# A nanobody against beta-microseminoprotein

The target was beta-microseminoprotein from Laurasiatheria.

Target sequence: MKFLLGTLVVLATFVTLCNSQCYFIPNQSLKPNECQDLKGVSHPLNSVWKTKDCEECTCGQNAISCCNTAAIPTGYDTNKCQKILNKKTCTYTVVEKKDPGKTCDVTGWVL

Starting nanobody, numbered sequentially along the chain: EVQLQASGGGFVQPGGSLRLSCAASGYTDNFFAMGWFRQAPGKEREFVSAISWNSGGTTYYADSVKGRFTISRDNSKNTVYLQMNSLRAEDTATYYCAPGFPIRGGRLVFDSDYWGQGTQVTVSS

Computed backbone of the complex, before any changes:
Amino acid sequence: MKFLLGTLVVLATFVTLCNSQCYFIPNQSLKPNECQDLKGVSHPLNSVWKTKDCEECTCGQNAISCCNTAAIPTGYDTNKCQKILNKKTCTYTVVEKKDPGKTCDVTGWVL
Amino acid sequence: EVQLQASGGGFVQPGGSLRLSCAASGYTDNFFAMGWFRQAPGKEREFVSAISWNSGGTTYYADSVKGRFTISRDNSKNTVYLQMNSLRAEDTATYYCAPGFPIRGGRLVFDSDYWGQGTQVTVSS
């Protein structure tokens, strides 16, 4: 069964870099087991929550960290196509500018 | 356009010391603070220390480094240093520096978009 070793290997994969867009807010509160977010809401240590802007936030012992959760498409024809963010699912789709009902090929994504 | 360069990493035995430097080029007058972050393989990025330019030069430390690490600033050169003493194996990571910007309530935000390549610290016997 040597023919199985002749299978074409297509290396068209894009490796997503672990370079998430994040921001950090050091804790300035004296309460050691919680974080206060920018709206004044308290979150327990190690809790995780999502924002309306497709961010996932975590209360760490020393800082709040918030990271983007919507992977951003990078490999498409920007002249003919546009990206559209669905904030309910936190996903981008790439569609034709002239006909948003038609999707475009995307060859790369970054988070 | 800001470029942050962390340097001074290396290999050191447990209990040893290293001094990291963070130098900024570009329009550093817009910075309110400078912070250190680190990431070990397979772990999430974590806050280490920060120093602000505001009244008194307020310093911040993660609990895990308090008493072992000291952050300082060169007043005239927009360079921040992290003196790391009593190093442990769990301090092994890539160390990054990031600018701090003011937000409401006197709080600071540190944005990972400004991070450079970082500097590797390896604590091993």
């Amino acid at each position: 069964m040597k023919f199985l070793l002749g299978t074409l290997v297509v290396l068209a994969t894009f490796v997503t870099l672990c370079n998430s867009q994040c921001y950090f807010i050091p804790n300035q509160s004296l309460k050691p087991n919680e974080c206060q977010d920018l709206k004044g809401v308290s979150h327990p240590l190690n809790s995780v929550w999502k924002t309306k802007d497709c961010e996932e936030c975590t209360c760490g012992q020393n800082a709040i960290s918030c990271c983007n959760t919507a992977a951003i498409p990078t490999g498409y024809d920007t002249n003919k196509c546009q990206k559209i963010l669905n904030k309910k699912t936190c996903t981008y789709t790439v569609v034709e500018k002239k006909d948003p009902g038609k999707t475009c090929d995307v060859t790369g994504w970054v988070l | 356009e800001v470029q942050l360069q962390a340097s001074g990493g290396g290999f050191v035995q447990p209990g040893g010391s290293l001094r990291l430097s963070c130098a900024a080029s570009g329009y550093t007058d817009n910075f309110f603070a400078m912070g250190w972050f680190r990431q070990a393989p397979g772990k999430e990025r974590e806050f280490v220390s920060a120093i602000s330019w505001n009244s008194g030069g307020t310093t911040y430390y993660a609990d895990s480094v308090k008493g072992r690490f000291t952050i300082s600033r060169d007043n005239s050169k927009n360079t921040v240093y992290l003196q790391m003493n009593s190093l442990r194996a769990e301090d092994t990571a890539t160390y990054y520096c990031a600018p701090g910007f003011p937000i409401r309530g006197g709080r600071l935000v540190f944005d990972s978009d400004y991070w450079g390549q970082g500097t590797q610290v390896t604590v091993s016997s």

Every structure and outcome here came from computer prediction, and none from an experiment.

## CDR1 and CDR3

Let's begin with D29S in the nanobody's CDR1, together with G100A and P102I in CDR3. None of the original residues touched the target steadily. Predicted binding was weaker, and the mutant could not be placed with confidence. Contacts offered no explanation, though removing a proline may have loosened CDR3. The starting sequence remained the working design.

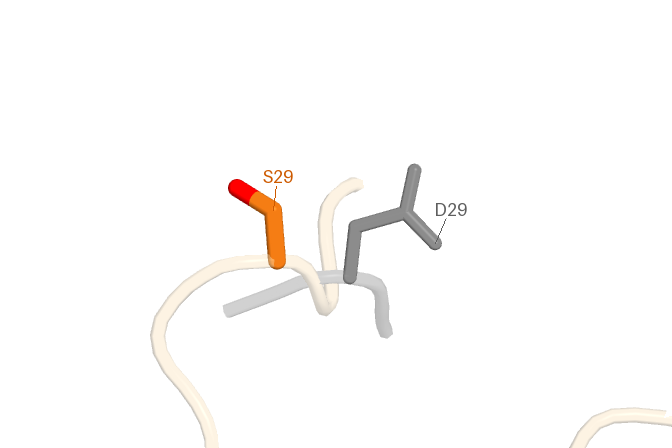
D29S, with no target residue close enough to draw; close-ups show old side chains in gray, new ones in orange and target residues in blue. Here and below, any dashes link polar atoms that lie close in one sampled model; the text counts only contacts that most of the models share.

Next came F31I in CDR1, with R104L and D111R in CDR3. Only Asp111 reached the target, grazing Cys22 and Tyr23. This mutant was predicted to bind better and became the working design. Why was unclear: Arg111 still only grazed those residues, the other two stayed out of contact, and elsewhere the binder lost Tyr60's packing on target Gln28 and Asp113's hydrogen bond to target Gln21.

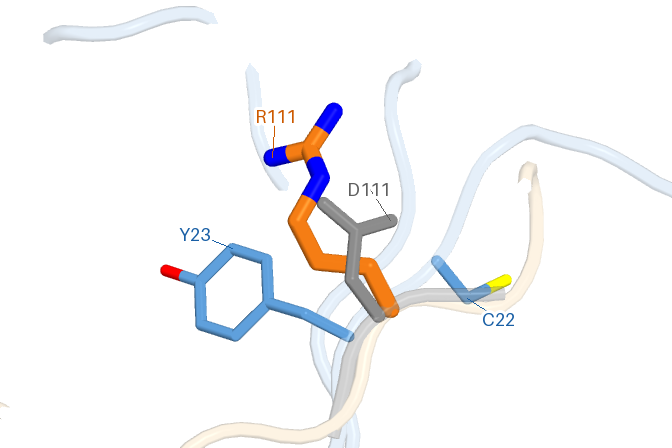
D111R beside target Cys22 and Tyr23.

## CDR3 along the target's strand

Now consider I103V, G106Y, F110I and S112P. Ile103 lay against target Leu38, and Gly106 brushed target Gln28. Phe110 and Ser112 paired their backbones with target Phe24 and Cys22, respectively, and Phe110 also rested on target Pro26. The modelled interface deteriorated sharply, leaving no reliable pose. Proline has no amide hydrogen to donate, so S112P may have broken the pairing, although any of the four could have contributed.

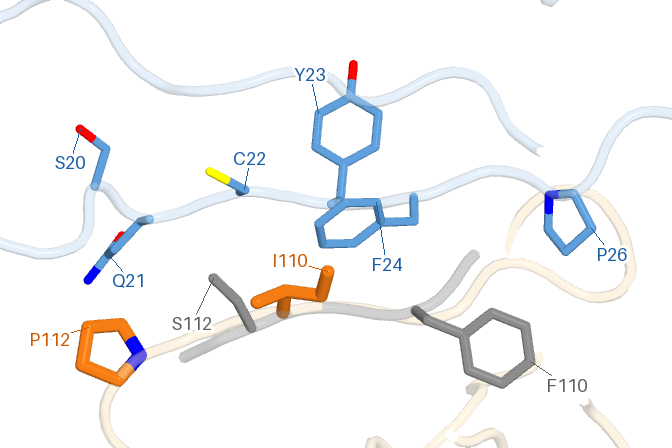
F110I and S112P laid onto the earlier design's pose, near target Cys22, Phe24 and Pro26.

Another mutant combined R107G, L108P, V109T and R111S. Arg107 leaned on target Gln28 and hydrogen-bonded to the backbone of target Gln36, while Val109 packed against target Tyr23. Leu108 and Arg111 made only glancing contacts. The combination was computed to be highly unfavorable, and no clear binding position emerged. It probably cost both polar and nonpolar contacts while reshaping the loop.

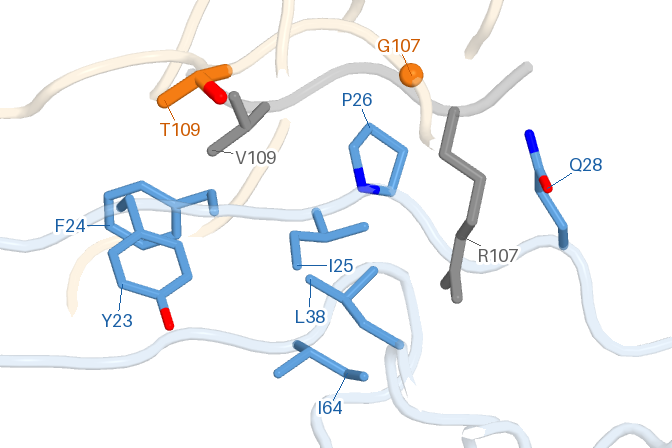
R107G and V109T laid onto the earlier design's pose, near target Tyr23, Ile25 and Gln28.

Then came N30S and F32Y in CDR1, with G100A and S112T in CDR3. Of these positions, only Ser112 held the target, through packing and hydrogen bonds at Cys22. Predicted binding was stronger, and all four mutations entered the working design. Thr112 kept those contacts and also reached target Phe24, plausibly through its extra methyl group. Meanwhile target Gln28 regained packing from Tyr60, exchanged Arg107's packing for a hydrogen bond, and gained another bond from Leu108's backbone. No single mutation could be credited.

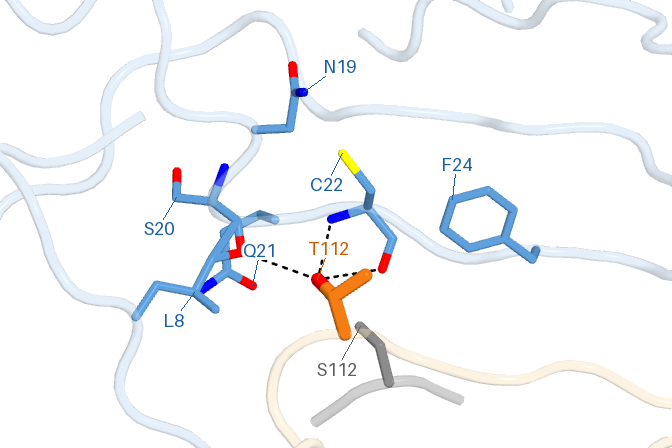
S112T beside target Gln21, Cys22 and Phe24.

## CDR3 around target Gln28 and Leu38

Here was a single mutation, L108I. Leu108 sat against target Pro26, with its backbone bonded to target Gln28. By the model, the mutant was far less likely to bind. Isoleucine kept the packing but lost the hydrogen bond. It branches closer to the backbone than leucine does, which may have strained this part of the loop.

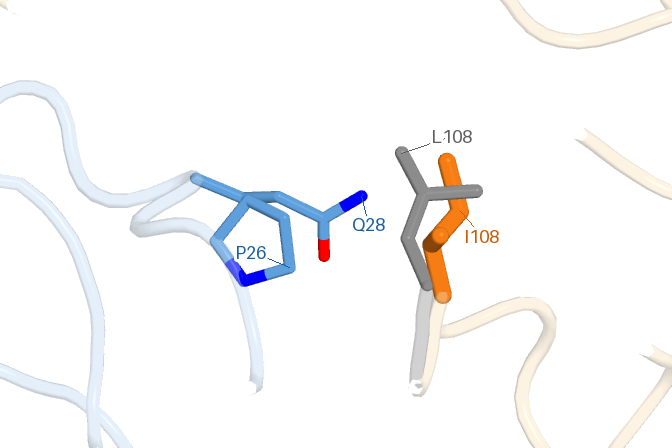
L108I near target Pro26 and Gln28.

What about R107G alone? Arg107 now hydrogen-bonded to target Gln28 and the backbone of target Gln36 and Asp37, and also packed on target Leu38. Predicted binding was much weaker, with no dependable pose. Glycine has no side chain to bridge those residues, so the loop had probably lost an anchor.

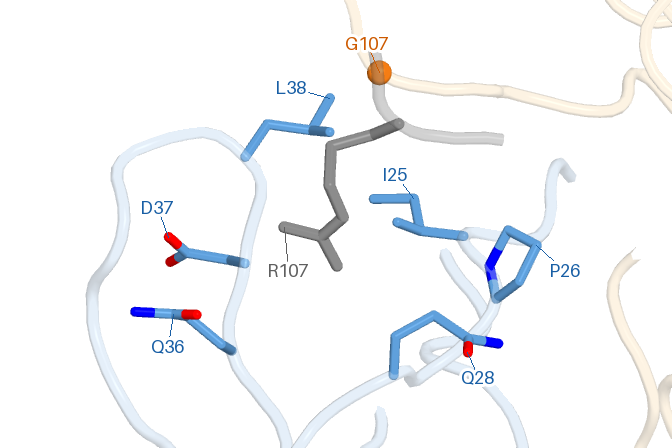
R107G facing target Gln28, Gln36, Asp37 and Leu38.

The following mutant carried G106L, R107L, L108E and Y114F. Arg107 and Leu108 held the contacts we just saw, Gly106 skimmed target Gln28, and Tyr114 had no steady partner. The modelled interface deteriorated badly, and the nanobody's placement became uncertain. Losing arginine's hydrogen bonds was a likely cause, perhaps compounded by putting a charge beside nonpolar target Pro26.

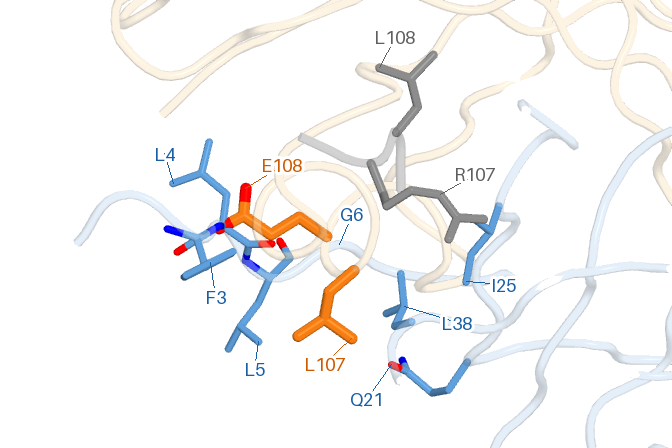
R107L and L108E laid onto the earlier design's pose, near target Ile25 and Leu38.

R107L was also tried by itself, replacing the arginine that bridged target Gln28, Gln36, Asp37 and Leu38. It was predicted to bind far worse. Leucine still packed on target Leu38 but made none of the hydrogen bonds. The binder's Ile103 and Val109 also slipped off Leu38, and Leu108 lost its bond to target Gln28, though Asp113 gained packing on target Gln21. Arginine's polar tip therefore seemed to hold the surrounding loop in place.

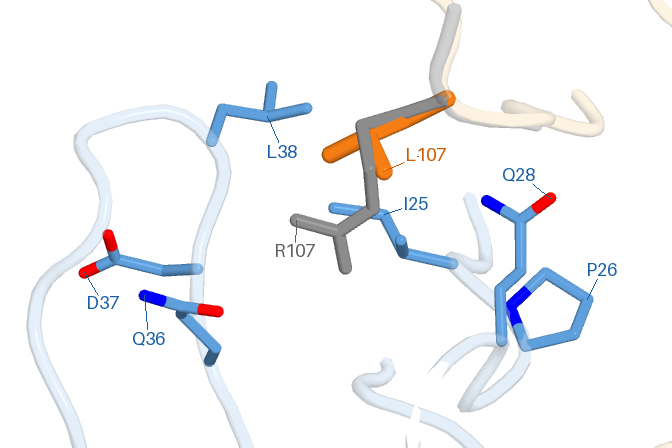
R107L facing target Gln28, Gln36, Asp37 and Leu38.

Next were G106A, R107Y, D113S and Y114V. Apart from Gly106's light touch on target Gln28, only Arg107 engaged the target, through that same network. The set was computed to be strongly unfavorable and gave no trustworthy pose. Tyrosine's rigid ring and single hydroxyl probably could not reproduce arginine's several hydrogen bonds, though R107Y was never tested alone.

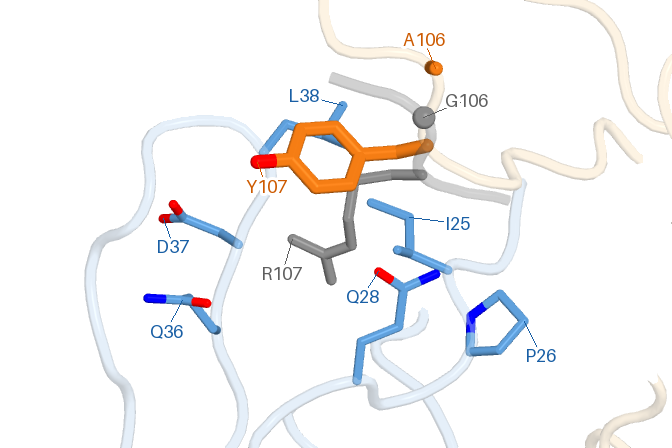
R107Y and G106A near target Gln28, Gln36, Asp37 and Leu38.

## The end of CDR3 and its neighbors

Now take D113Y, at a position that had no steady target contact in the working design. The modelled interface improved, and the mutation was carried forward. Tyr113 made no steady contact either, but Arg111 now packed on target Tyr23. The benefit may have been indirect, with the ring or the loss of a negative charge letting that nearby arginine settle.

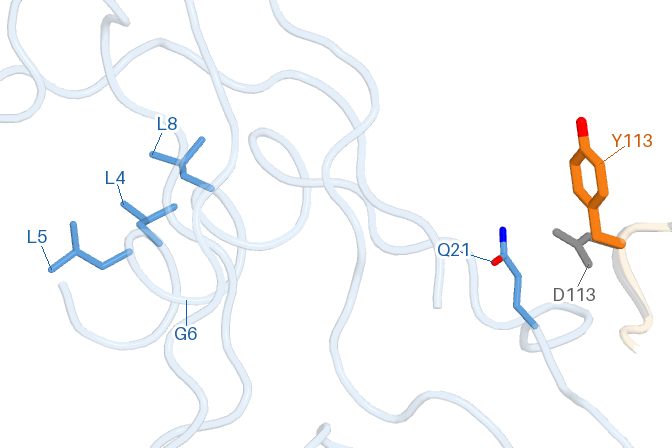
D113Y near target Leu4, Leu5, Leu8 and Gln21.

G57S in CDR2 then came with R111S and T112S. Gly57 was off the interface, Arg111 lay on target Tyr23, and Thr112 bonded to target Cys22 while packing on it and Phe24. The mutant was less likely to bind, by the model. Ser112 kept the bonds and added one to target Gln21, but both shortened side chains lost their packing, and Tyr60 lost its hydrogen bond to target Gln28. New packing from framework Arg45 on target Cys22 and Phe24 apparently did not compensate.

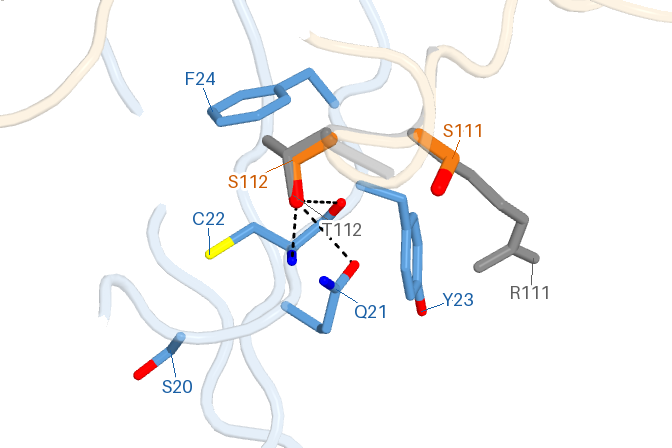
T112S and R111S along target Gln21 to Phe24.

Another combination was R107L, L108I and R111Y. It replaced Arg107's network, Leu108's contact with target Pro26 and Arg111's with target Tyr23. Predicted binding was far weaker. Leu107 kept only its packing on target Leu38, Ile108 hardly reached the target, and Val109 shifted from target Leu38 to Ile25. Tyr111 still met target Tyr23. The first two mutations had each been damaging alone, so this said little about the tyrosine.

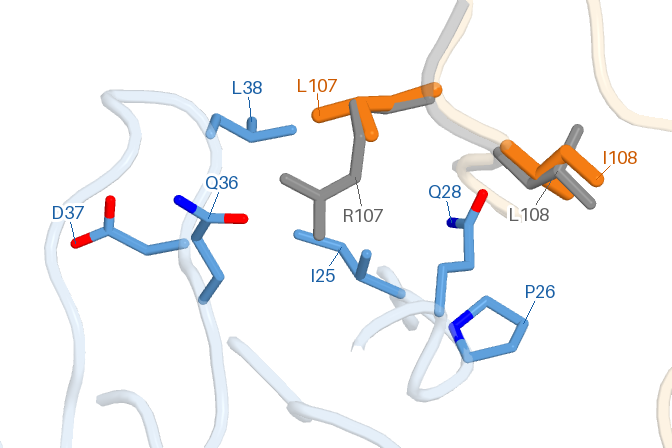
R107L and L108I near target Pro26, Gln28 and Leu38.

R111L on its own changed just the residue lying against target Tyr23. It was computed to be very unfavorable, with no convincing pose. Arginine's long, charged side chain may have suited that aromatic ring better than a branched, nonpolar one. Still, the serine-containing mutant had suffered less, so lost packing alone did not explain the drop.

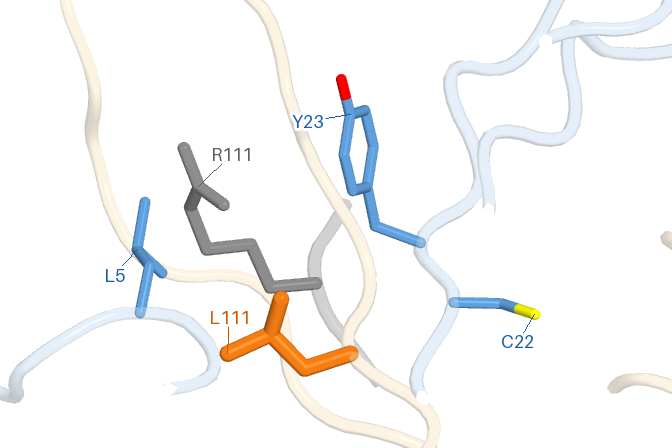
R111L near target Leu5, Cys22 and Tyr23.

Then D29S and S30R in CDR1 accompanied the reversion Y113D. None of the three outgoing residues had steady target contacts. The mutant was predicted to bind worse. Asp113 only brushed target Gln21, and Arg111 came off target Tyr23. That fitted an indirect role for Tyr113, although the CDR1 mutations might also have mattered.

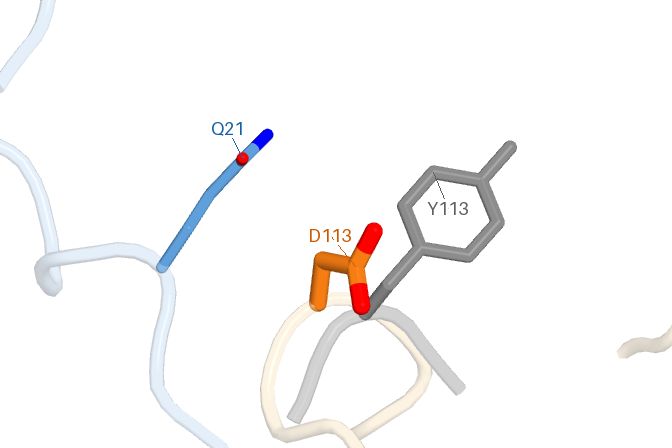
Y113D beside target Gln21.

Now consider I103S, G106Y, L108P and T112E. Ile103 packed on target Leu38, Leu108 on Pro26, and Thr112 on Cys22 and Phe24, while Gly106 grazed target Gln28. The modelled interface deteriorated. Ser103 scarcely reached Leu38, Tyr106 found no steady partner, and Glu112 kept the Cys22 bonds but lost Phe24. Pro108 still met Pro26, now joined by the binder's Tyr60. Thinner nonpolar packing was a plausible cause.

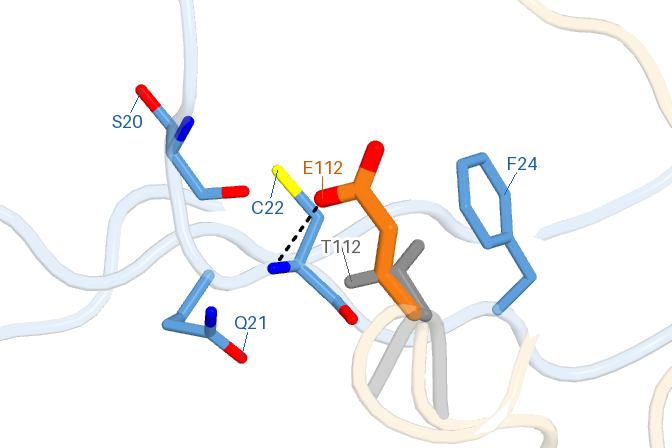
T112E beside target Gln21, Cys22 and Phe24.

## The whole interface

The best design was the working design that followed D113Y, carrying N30S, F31I, F32Y, G100A, R104L, D111R, S112T and D113Y. It was predicted to bind far better than the start, with moderate confidence in the modelled interface.

Final sequence: EVQLQASGGGFVQPGGSLRLSCAASGYTDSIYAMGWFRQAPGKEREFVSAISWNSGGTTYYADSVKGRFTISRDNSKNTVYLQMNSLRAEDTATYYCAPAFPILGGRLVFRTYYWGQGTQVTVSS

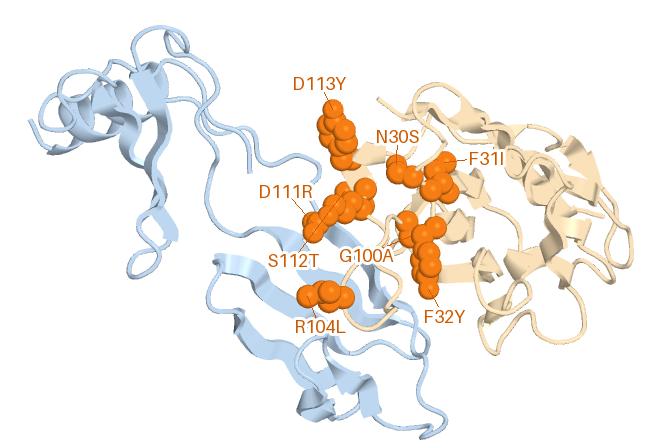
The final complex, with the target in pale blue, the binder in pale orange and side chains that differ from the start as orange spheres.

So what did this target want? The predictions favored a CDR3 paired along the target's strand, with Phe110's backbone bonded to target Phe24 and Thr112's to target Cys22. Nonpolar side chains covered the neighboring surface: Ile103 and Val109 on target Leu38, and Leu108 and Phe110 on target Pro26. The framework added aromatic support, with Phe37 and Trp115 on target Phe24, Phe47 on Pro26 and Tyr60 on Gln28, though these were never varied.

Most clearly, the predictions favored arginine at binder position 107, reaching target Gln28 and the backbone of Gln36 and Asp37. They also favored Arg111 against target Tyr23, with tyrosine nearby at 113. They argued against glycine or leucine at 107, isoleucine at 108 and leucine at 111, and, on evidence from combined mutations only, against proline at 112 or trimming the side chains that packed on the target.